# Substitutions in a minibinder against GL14574

The target is GL14574 from *Drosophila persimilis*.

Target sequence: MGDVHKLERILILDYDVHHGQGTQRFFYNDPRVLYFSIHRFEHGAFWPHLQESDYHAIGEGPGLGFNFNVPLNETGMGDGDYMAIFQQLLLPVAMEYQPELIIVSAGYDAALGCPEGEMQVTPAFYAHLLNPLLRLADSRVAVVLVLLT

Starting binder: GDLEIYEDDDGTLYLRYDDDDDNEYEVEVVNDDDDDDIFVISIYIRKDDDDDEELAERIIRNLVEGLLDFLSNDGKLTPRSIVDIVAKVLKKVN

All structures and changes in binding described here were computed, not measured.

## The first helix and nearby loop

The first trial made D49S and E65R in the starting binder, which served as the template. Loop residue Asp49 had no stable target contact, while Glu65, in the first helix, rested against the target's Phe26. Predicted binding stayed flat. Ser49 also found no partner and Arg65 only grazed Phe26, suggesting that this contact mattered little.

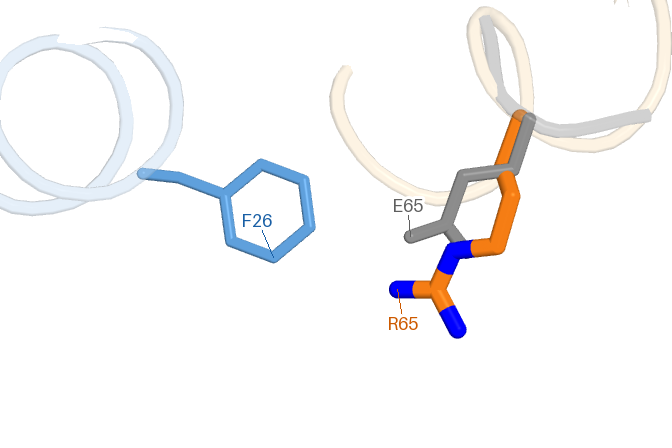
E65R beside target Phe26, with the old side chain gray, the new one orange and target residues blue. In every panel, a dashed line is a polar contact in that particular model; some don't hold up in repeat predictions, and the text doesn't count them.

Next came E57D and V64I in that helix. Glu57 had hydrogen-bonded to the backbone of target Gln21 and Gly22, and Val64 had touched target Phe27 and Ile103. So edited, the binder was expected to bind about as strongly. Asp57 bonded to target Gly22 and Thr23, and Ile64 added target Ile10 and Ile12, but the binder lost contacts at Glu65 and Leu68, perhaps cancelling any gain.

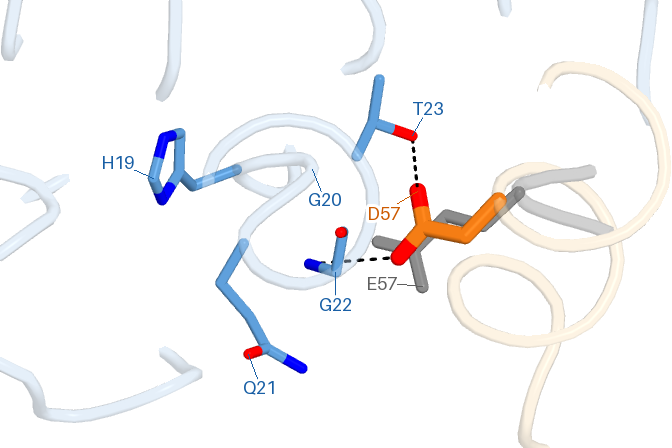
E57D with target residues His19 through Thr23.

E53T replaced a loop glutamate that hydrogen-bonded to the target's His18. Versus the template, this was probably an equally good binder. Thr53 lost the bond but lay against target His18 and Trp47, apparently an even trade. The starting binder remained the template.

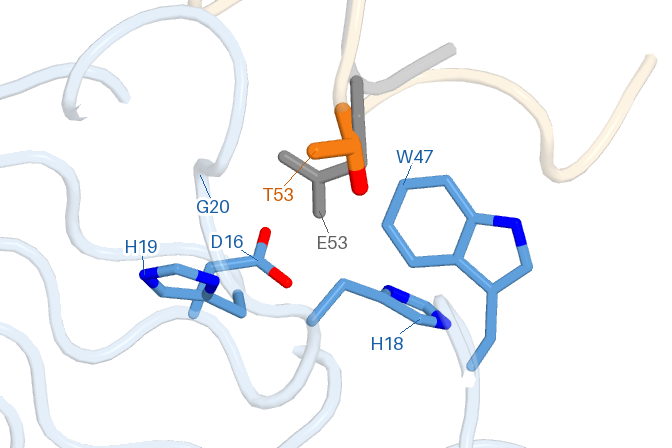
E53T with target Asp16, His18, His19, Gly20 and Trp47.

## The helix face and the paired strand

D2S and I60F changed a first-strand aspartate with no lasting target contact and a helix isoleucine touching target Ile12 and Leu145. Together they appeared to favor binding in the model, and became part of the template. Ser2 stayed unengaged, while Phe60 reached target Ile12, Thr23, Ile103, Ser105 and Val144. The ring plausibly filled this largely nonpolar patch better, although it was not tested alone. The backbone pairing of the binder's fourth strand also slid by one residue along the target's strand.

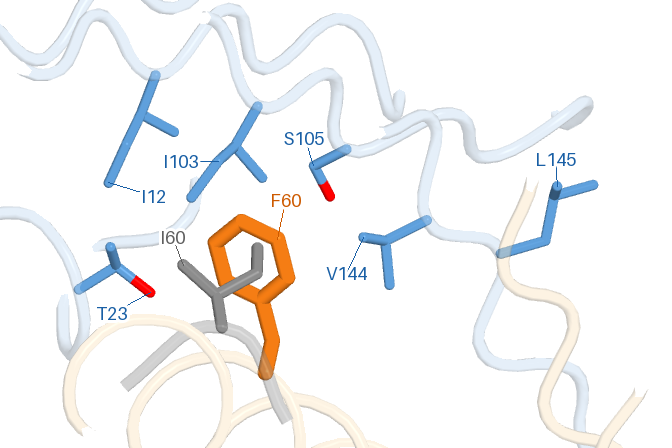
I60F with target Ile12, Thr23, Ile103, Ser105, Val144 and Leu145.

D37W and I43S both altered that fourth strand. Asp37 had leaned on target Arg140 and Ile43 on target Val146, and both made backbone hydrogen bonds to the target. The pair weakened predicted binding greatly. Those contacts persisted, and Trp37 even added target Leu101, so the contacts do not explain the drop. Serine may have buried less nonpolar surface or supported the strand poorly, but tryptophan could also have contributed.

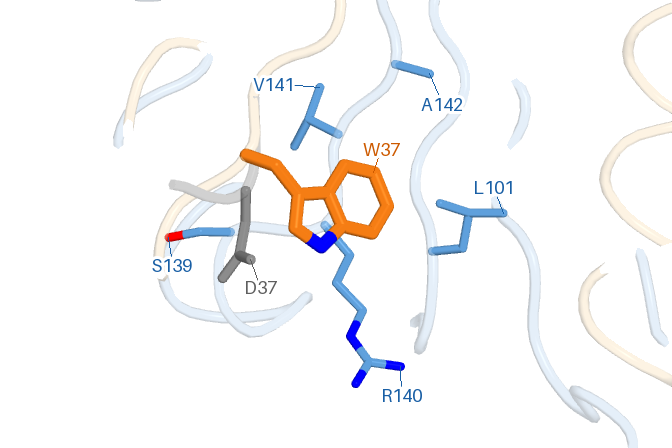
D37W with target Leu101 and Ser139 through Ala142.

F60K and S72N removed the ring from the patch around target Ile12 and Ile103 and changed a helix serine with no consistent partner. Computed binding was level with the template, which was retained. Lys60 formed a salt bridge with target Asp16 and touched target Val146, while Asn72 hydrogen-bonded to target Lys6 and Leu7. These polar contacts may have compensated for the lost ring.

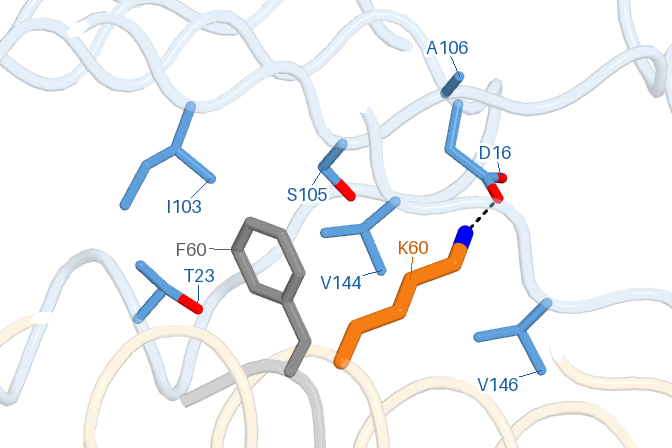
F60K with target Asp16, Thr23, Ile103, Ser105, Ala106, Val144 and Val146.

Another trial combined I41N with F60V. Ile41 had paired with the backbone of target Val143 and Leu145 and, like Phe60, touched target Val144. With these substitutions, the binder was predicted to bind far less strongly. No reliable bound arrangement emerged, so the new contacts could not be read. A polar residue in the strand and a smaller one in the helix may have undermined the same hydrophobic core.

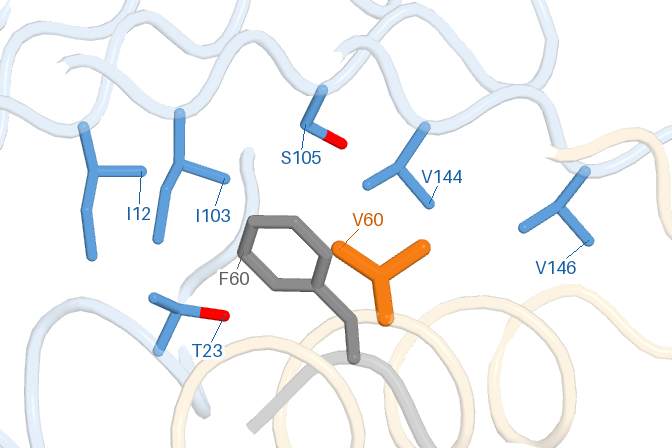
F60V with target Ile12, Thr23, Ile103, Ser105, Val144 and Val146.

D37N took the charge off the strand residue lying against target Arg140 and pairing with target Val141. The modelled variant was probably as good a binder as the template, and was not adopted. Asn37 kept both contacts, suggesting that a negative charge was unnecessary here despite the neighboring arginine.

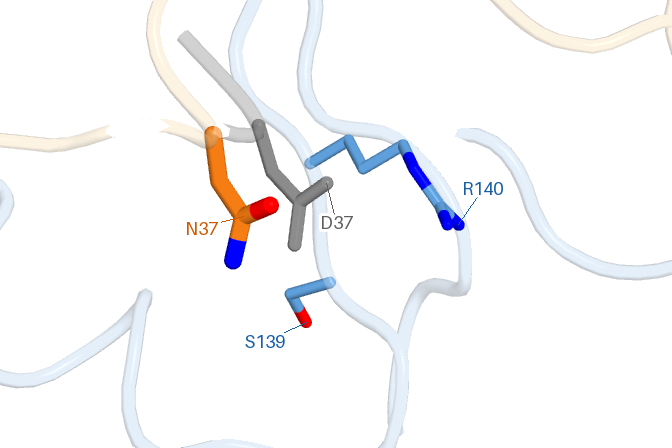
D37N with target Ser139 and Arg140.

D35L and F60A changed a loop aspartate that just brushed target Leu134 and the helix ring covering the patch around target Ile103. Taken together, they appeared to strongly disfavor binding in the prediction. Leu35 settled against Leu134, but Ala60 only skimmed target Val146, and binder Phe39 lost its backbone bond to target Val141. An emptied patch is the likelier cause, since alanine offered neither the ring's bulk nor lysine's reach.

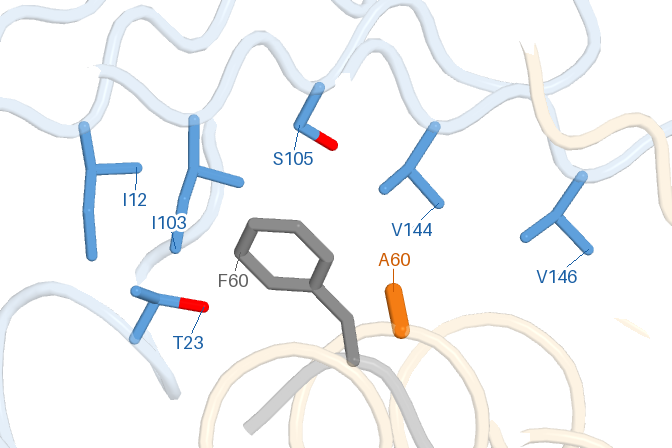
F60A with target Ile12, Thr23, Ile103, Ser105, Val144 and Val146.

I41R and L77D put charges in place of the strand isoleucine over target Val144 and a loop leucine lightly touching target Leu101 and Arg140. They sharply weakened computed binding. The binder shifted: Arg41 kept only its backbone bond to target Val143, Asp77 had no stable partner, and binder Asp37 and Phe39 lost backbone bonds. As with asparagine, a polar side chain at 41 probably suited this greasy surface poorly, though neither was tested alone.

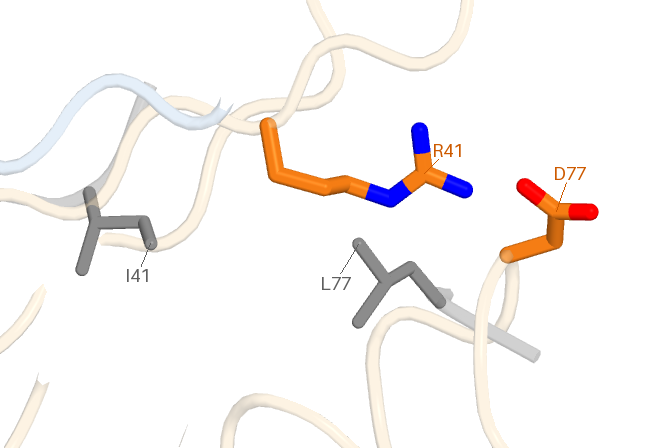
I41R and L77D, with the old binder laid onto the new pose and no target residue close enough to draw.

## Along the helix and its flanks

A56P changed an alanine near the start of the first helix that touched target Val146. Predicted binding went up, and this became the template. Pro56 contacted both Val146 and Leu148 of the target, while binder Tyr44 and Lys47 gained contacts with target Thr149 and Leu148, respectively. Proline is often tolerated in a helix's first turn, where its ring probably added nonpolar contact at little structural cost.

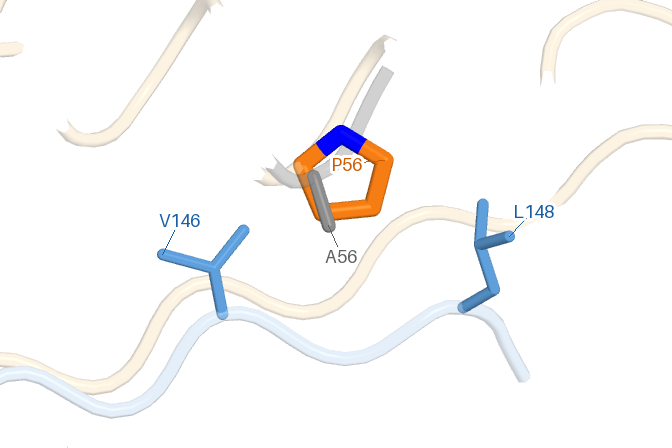
A56P with target Val146 and Leu148.

I38L and L68M changed a strand residue touching target Leu134 and a helix residue touching target Ile10 and Arg32. The edited binder was expected to bind about as strongly, so the template stood. Leu38 switched to target Val141, and Met68 added target Leu7 and Val33. Both positions seemed to accept a similar hydrophobic side chain.

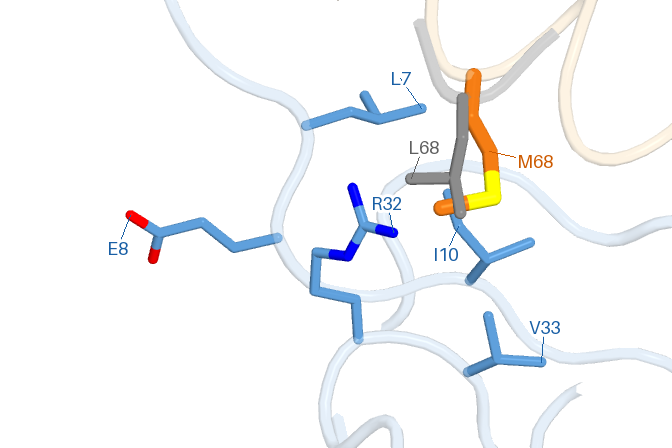
L68M with target Leu7, Glu8, Ile10, Arg32 and Val33.

R61P and S72K were both in the helix, where Arg61 lay against target Phe26 and Phe27, and Ser72 now grazed target Lys6 and Leu7. Versus the template, this was probably the weaker binder in the model. Pro61 added target Thr23 and Lys72 brushed target Glu8, but binder Glu57 lost its hydrogen bonds to Thr23. Unlike position 56, position 61 lay well inside the helix, where proline likely disturbed the backbone.

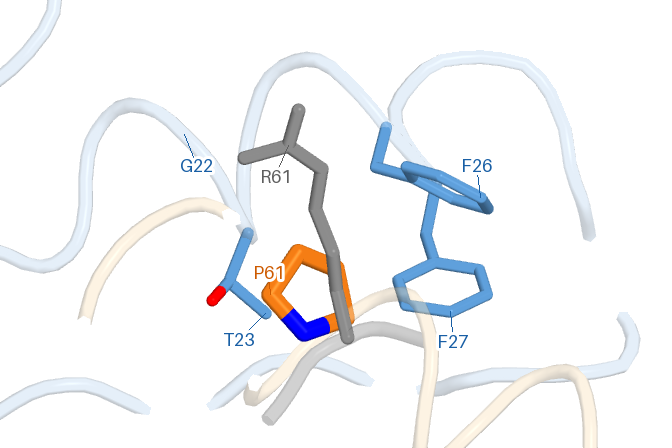
R61P with target Gly22, Thr23, Phe26 and Phe27.

R61I with S72K started from the same arginine on target Phe26 and Phe27 and the same loosely engaged serine. This pair appeared to favor modelled binding and was carried forward. Ile61 touched target Thr23 and both rings, Lys72 rested on target Glu8, and binder Glu65, Leu67 and Leu68 gained contacts. Because both trials included S72K, the difference between them came from position 61. Isoleucine presumably covered the aromatic patch while preserving the helix, but its advantage over arginine could not be separated from Lys72's contribution.

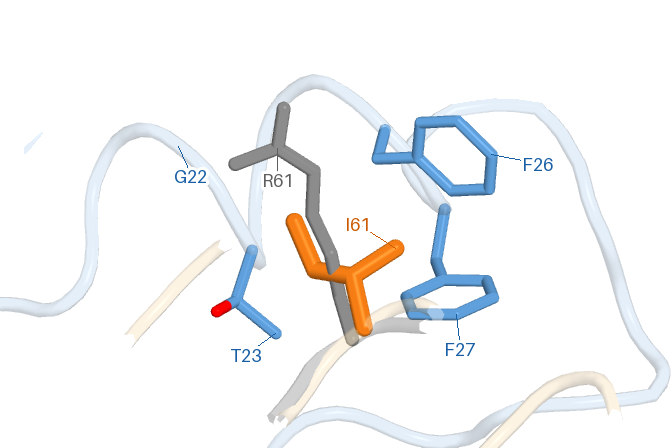
R61I with target Gly22, Thr23, Phe26 and Phe27.

V64I, this time alone, enlarged a helix valine touching target Ile12 and Phe27. It had essentially no effect on predicted binding and was left out. Ile64 additionally reached target Ile103, but the site seemed adequately filled by either residue.

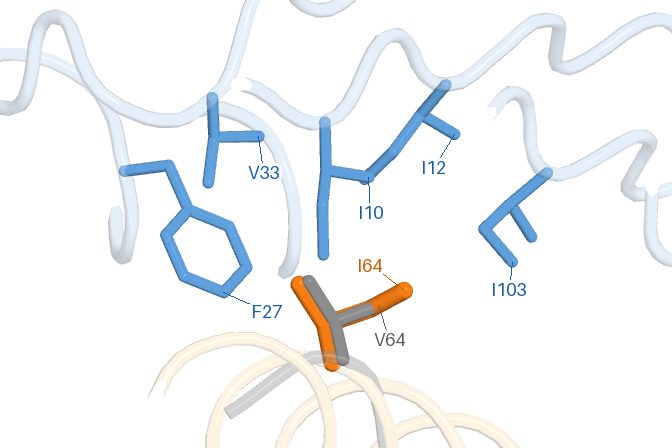
V64I with target Ile10, Ile12, Phe27, Val33 and Ile103.

## The interface as a whole

The best design carried D2S, A56P, I60F, R61I and S72K. It was predicted to bind far better than the starting binder, with a confidently modelled interface.

Final binder: GSLEIYEDDDGTLYLRYDDDDDNEYEVEVVNDDDDDDIFVISIYIRKDDDDDEELPERIFINLVEGLLDFLKNDGKLTPRSIVDIVAKVLKKVN

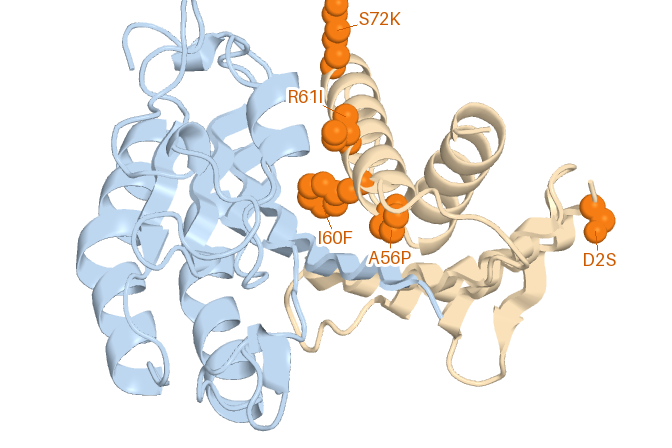
The final complex, with the target pale blue, the binder pale orange and side chains that differ from the start as orange spheres.

The predictions favor a binder that pairs a strand (binder residues 37 to 45) with target Val141 through Thr149 and lays a helix over the adjoining hydrophobic surface. On the strand, they favor keeping isoleucine at 41 and 43, against target Val144 and Val146. On the helix, they favor proline at 56 beside target Val146 and Leu148, phenylalanine at 60 over target Ile12 and Ile103, and isoleucine at 61 against target Phe26 and Phe27, accompanied by lysine at 72 near target Glu8. Lysine at 60, reaching target Asp16, was a comparable alternative when paired with Asn72. Binder positions 38, 64 and 68 tolerated similar hydrophobic residues, with no predicted gain.

The models argue against proline inside the helix at 61. They also suggest avoiding polar side chains at 41 and 43 and small ones at 60, although each of those was tried only alongside another substitution.